# Binding a TipAS antibiotic-recognition domain protein

The target was a TipAS antibiotic-recognition domain-containing protein from Gemmatimonadota, possibly a single domain of the full protein.

Target sequence: MSRQRTRGPAAPATPSAFDQARDELFQHVISCGVIGSEPEHQQEWFDETMKYFAERYHELGSRQLAELRVLGERFAAPTKRPEPATA

Starting design, a 65-residue minibinder: QSLYERLHDIAINGIPISVPELDRILRSVQAMPPSEDRDLLDGMTRALRRMSERREAEAAASGNQ

The site on the target was largely helical. It combined hydrophobic residues, including F26, I30, V70, L71 and F75, with the charged or polar R22, D23, Q27 and R74, while loops contributed I35, A77 and T79. The binder met this surface with helices 1 and 3.

All structures and outcomes described here were computed rather than measured. Each variant was compared with its parent, the best design up to that point.

## H8M

The binder bearing H8M was predicted to stick to the target less well than the parent. In helix 1, H8 had hydrogen-bonded to the target backbone at F75 and A77 and rested against F75 and P78. Methionine touched the target's I35 and F75 but made neither bond, and the binder's Y4 also lost its bond to the target backbone. Hydrophobic contact apparently could not replace these polar links.

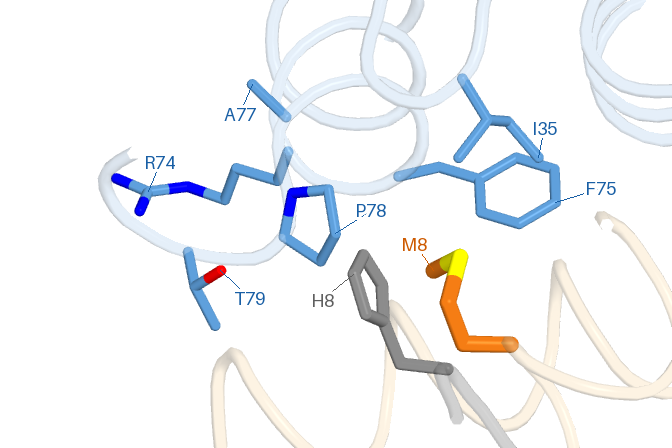
H8M, with the old side chain in gray, the new in orange and target residues, including I35, F75 and A77, in blue. Here and below, any dashes link polar atoms that lie close in one sampled model; the discussion ignores those that don't recur across predictions.

## Y4E

Judged against the parent, Y4E conferred essentially no change in predicted binding. This helix 1 position traded a hydrogen bond to the backbone of the target's R74 for a salt bridge with its side chain. The exchange seemed roughly even, and tyrosine was retained.

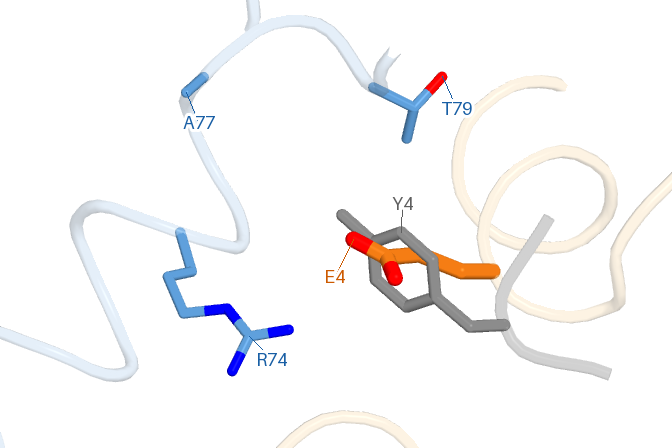
Y4E beside target residues R74, A77 and T79.

## D39W and D42W

With D39W and D42W, the modelled complex seemed far more loosely bound. Both helix 3 aspartates had engaged the target's R22, D39 through a backbone hydrogen bond and D42 through a salt bridge. W39 merely lay against R22, and W42 found no lasting partner. A new salt bridge from the binder's R46 to the target's D23 evidently did not compensate.

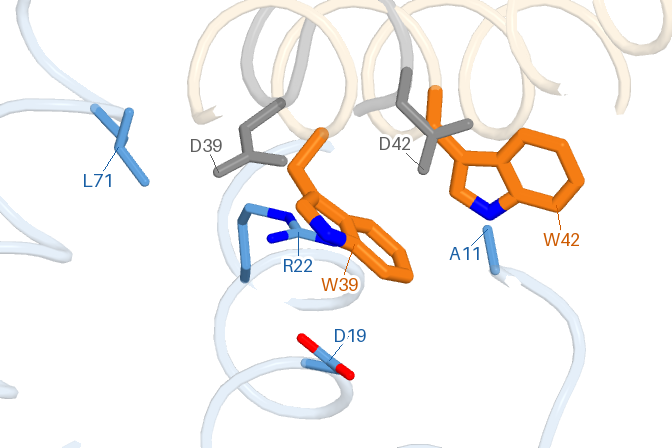
D39W and D42W with target residues D19, R22 and L71.

## D39E and G43R

The variant with D39E and G43R was predicted to lose a great deal of affinity. In helix 3, G43 had only grazed the target's R22, D23 and F26. A long, positive side chain there might crowd the interface or repel R22, but the variant could not be placed reliably, and the effect of D39E could not be separated.

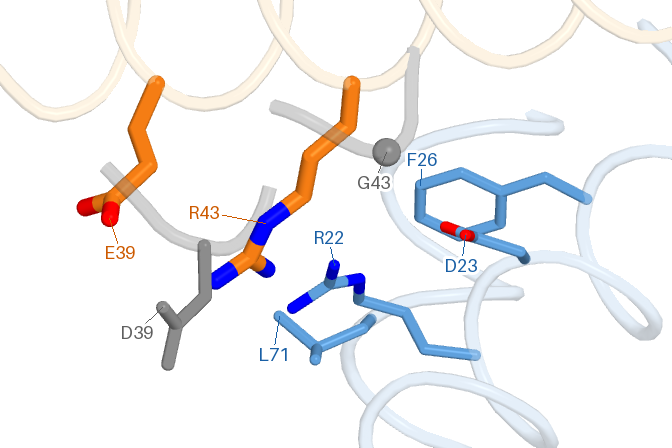
G43R and D39E with target residues R22, D23, F26 and L71.

## L40I and R50Y

Together, L40I and R50Y compromised predicted affinity. In helix 3, L40 had nestled among the target's F26, L71, R74 and F75, whereas isoleucine reached only R74. Y50 kept the contact that arginine had made with the target's Q27. The lost packing suggests that isoleucine, which branches nearer the backbone, fitted poorly, although neither edit was tried alone.

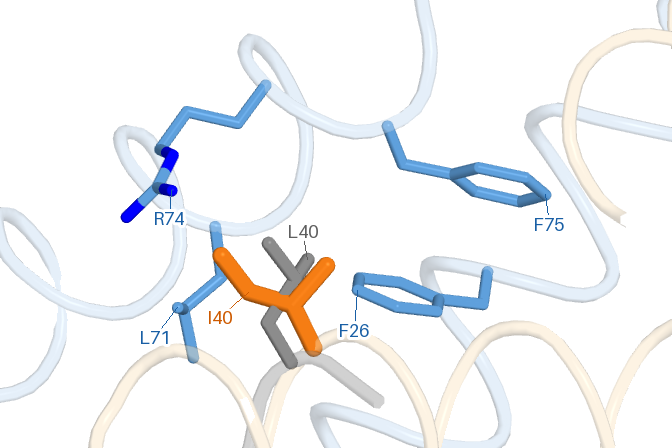
L40I among target residues F26, L71, R74 and F75.

## E36Y, D39T and D42E

The binder bearing E36Y, D39T and D42E was predicted to hold the target better than the parent. In helix 3, E36 had scarcely reached the target, but tyrosine settled against V70 and L71 on its surface. T39 also met L71, while E42 lay against the target's R22. Added hydrophobic contact plausibly outweighed the salt bridges lost from binder position 42 to R22 and from binder D37 to target R74. All three edits were carried forward.

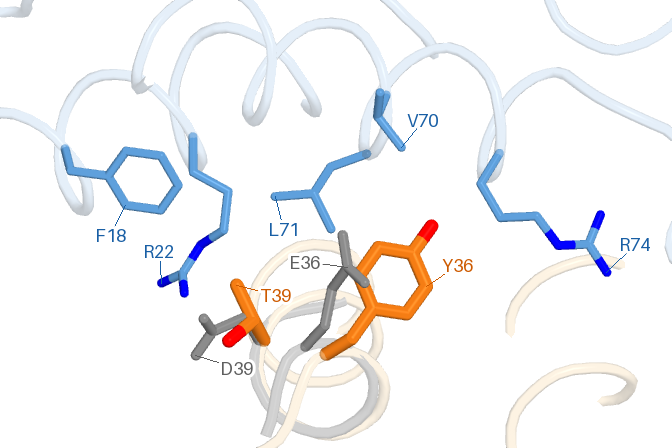
E36Y and D39T with target residues R22, V70, L71 and R74.

## H8T and R46Y

Relative to the new parent, H8T and R46Y conferred diminished binding in the prediction. The short threonine only brushed the target's I35, giving up histidine's backbone bonds and its packing against F75 and T79. In helix 3, Y46 removed a positive charge near the target's R22 but loosened contact with D23. Neither that relief nor new polar links from the binder's T39 and E42 to R22 appeared sufficient to offset the losses.

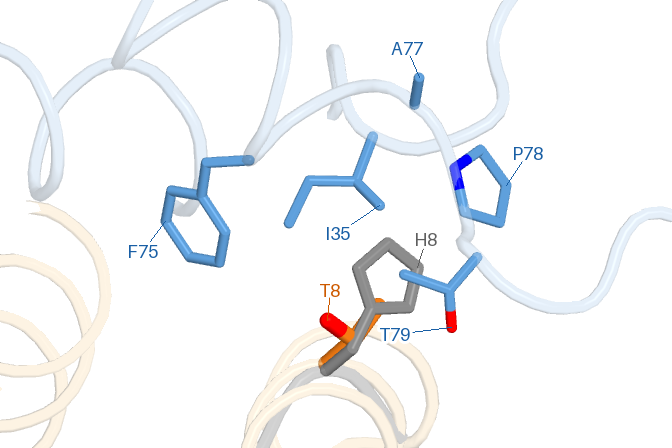
H8T with target residues I35, F75, A77 and T79.

## H8V and A47N

With H8V and A47N, the computed complex seemed much more weakly bound. No dependable binding geometry emerged, so the cause remained uncertain. Valine's side chain cannot form histidine's hydrogen bonds, and asparagine brought a larger, polar group to helix 3 where A47 had fitted against the target's F26 and Q27.

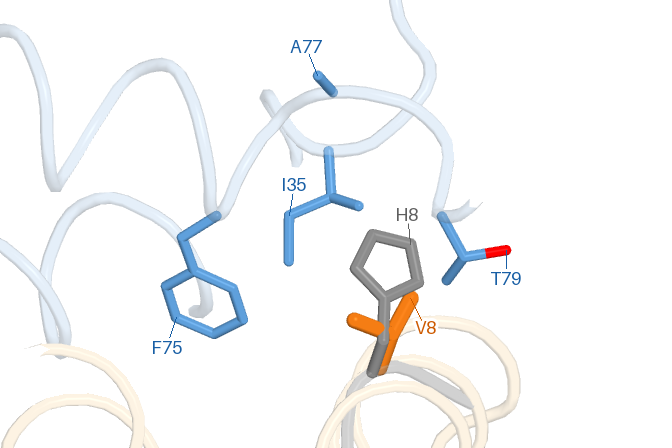
H8V, laid onto the parent's pose, with target residues I35, F75, A77 and T79.

## G43S

The G43S variant was expected to suffer a large loss of affinity. Serine itself gained contacts, hydrogen-bonding to the target's R22 and pressing against R22 and F26. However, the binder's T39, E42 and R46 lost their packing against the target's L71, R22 and D23, respectively. Even a small side chain seemed to keep helix 3 from seating closely, a reading consistent with the earlier variant containing G43R.

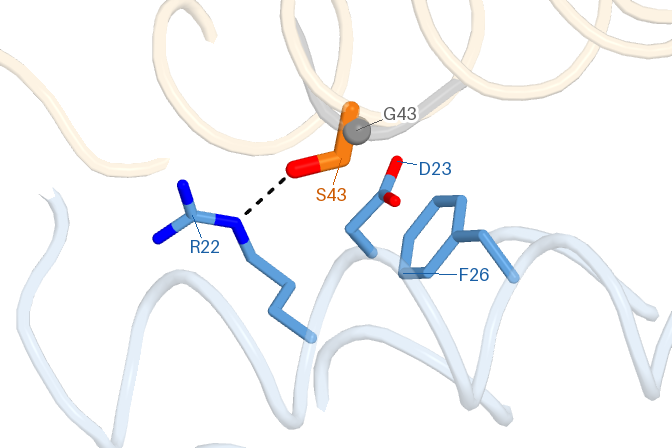
G43S facing target residues R22, D23 and F26.

## I12K

The I12K edit boosted predicted affinity and was carried forward. Isoleucine and lysine both leaned on the target's I35 from helix 1, so the contacts did not explain the gain. Lysine can preserve such packing with its hydrocarbon stem while leaving its charged tip in water.

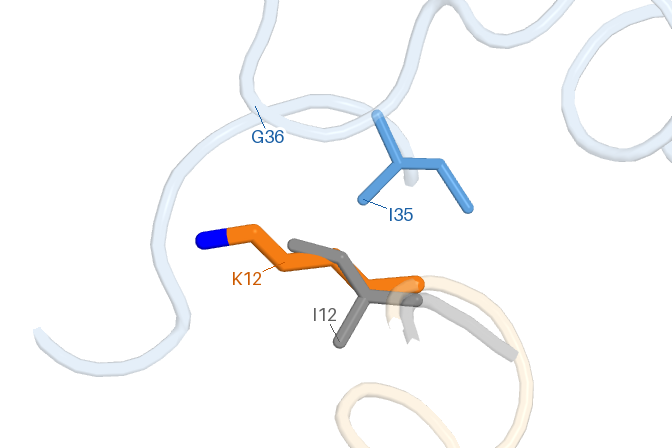
I12K beside target residues I35 and G36.

## H8R and T39R

The binder bearing H8R and T39R was predicted to grip the target less well than the parent. R8 kept the hydrogen bond to the target's A77 but lost the one to F75, along with packing against F75 and T79. R39 formed a salt bridge with the target's E67 in place of threonine's contacts with L71 and R22. Either long side chain may have sacrificed a close fit.

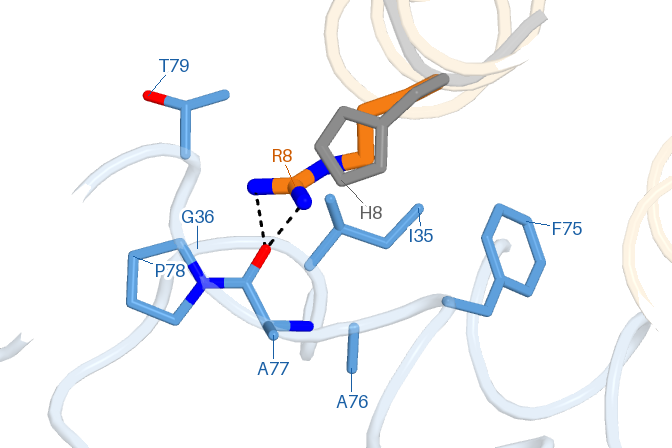
H8R with target residues I35, F75, A77, P78 and T79.

## A11S and S28R

Compared with the parent, A11S and S28R conferred improved predicted binding, and both were kept. In helix 1, serine touched the target's I30 and F75 just as alanine had. Position 28, in helix 2, made no persistent target contact before or after. The contacts revealed neither the reason for the gain nor the edit responsible.

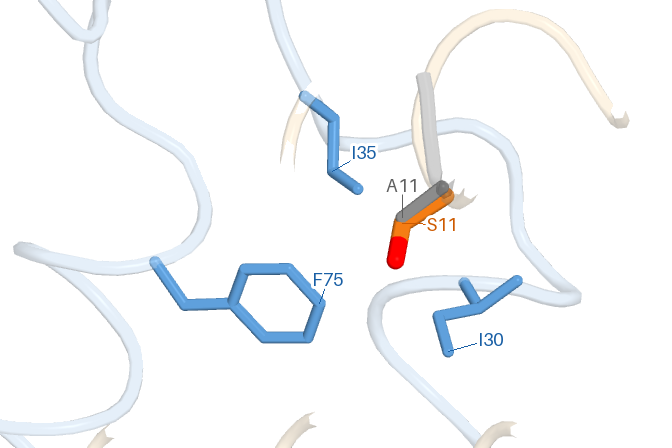
A11S with target residues I30, I35 and F75.

## Y4V and R54A

With Y4V and R54A, the modelled complex seemed more loosely bound. Y4 had bonded to the backbone of the target's R74 and lain against R74 and T79, whereas valine only skimmed T79. In helix 3, R54 had little to lose beyond a glancing contact with the target's Q27, making removal of the tyrosine the likelier, though unproven, cause.

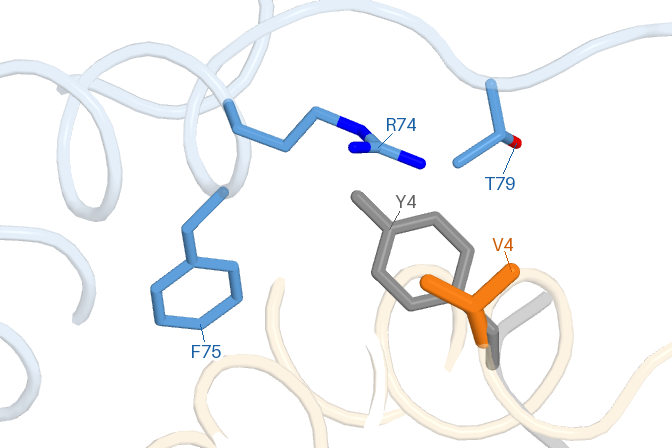
Y4V with target residues R74, F75 and T79.

## M44F and R50Q

The variant with M44F and R50Q was predicted to lose affinity sharply. In helix 3, M44 had fitted against the target's F26 and F75, and R50 against its Q27. A rigid ring may not fit where flexible methionine did, but the variant's placement was too uncertain to implicate either edit.

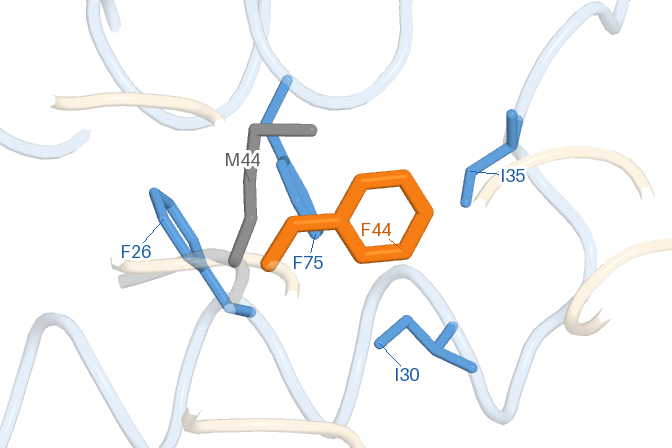
M44F among target residues F26, I30, I35 and F75.

## E5K and E42K

The E5K and E42K edits severely compromised predicted affinity. E5 in helix 1 had touched the target's T79, and E42 in helix 3 its R22. Lysine at position 42 might be repelled by that arginine, although no trustworthy arrangement of the complex was obtained and both charges were reversed at once.

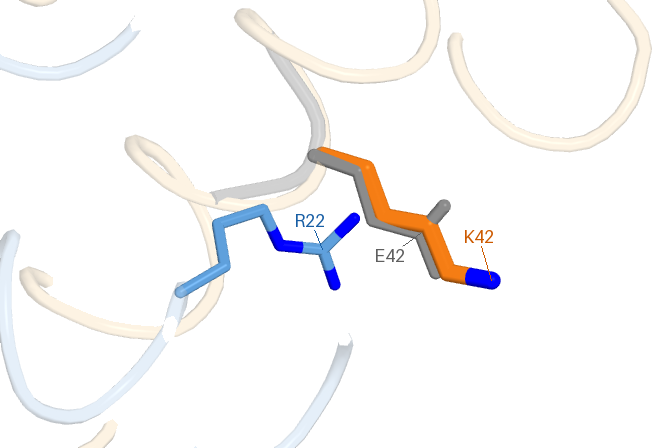
E42K, laid onto the parent's pose, beside target residue R22.

## H8W and S11N

The binder bearing H8W and S11N was predicted to stick far less well than the parent. Tryptophan preserved the bonds to the target backbone at F75 and A77 and spread across the adjoining loop. However, N11 lacked serine's contact with F75, and the binder's K12, E42 and R46 lost packing against the target's I35, R22 and D23, respectively. The added bulk may have shifted both helices.

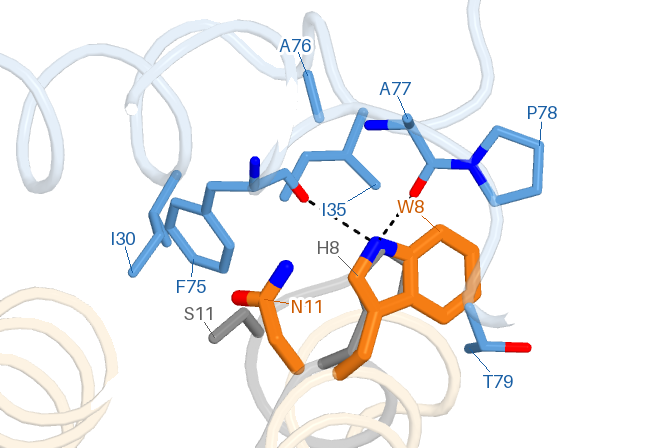
H8W and S11N with target residues I30, I35, F75, A77, P78 and T79.

## The final design

The best design combined A11S, I12K, S28R, E36Y, D39T and D42E. It was predicted to bind far better than the starting design, with a confidently modelled interface.

Final sequence: QSLYERLHDISKNGIPISVPELDRILRRVQAMPPSYDRTLLEGMTRALRRMSERREAEAAASGNQ

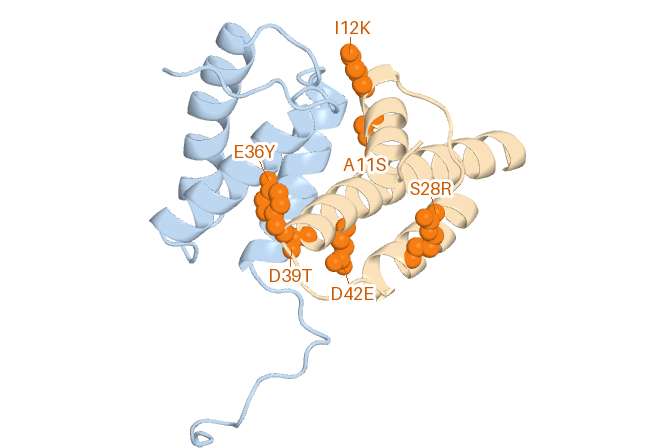
The final complex, with the target in pale blue, the binder in pale orange and side chains that differ from the start as orange spheres.

## What the target wants from a binder

On helix 1, the predictions favored histidine at position 8, hydrogen-bonded to the target backbone at F75 and A77. Every variant replacing it fared worse, although only H8M isolated the change. Position 4 was best served by a side chain able to bond with the target's R74, either tyrosine or glutamate. Small residues suited position 11, and lysine was preferred to isoleucine at 12.

On helix 3, they favored L40 and M44 against the target's hydrophobic patch around F26, with glycine at 43 and alanine retained at 47. Y36, T39 and E42 were favored as a set, extending contact to the target's V70 and L71 while keeping an acidic residue near R22.

The predictions argued against adding a side chain at binder position 43. Less directly, through combined edits, they disfavored bulk at 39 and 42, positive charge at 42, and reshaping at 40 or 44. New contacts at an edited residue were a poor guide when its neighbors lost theirs.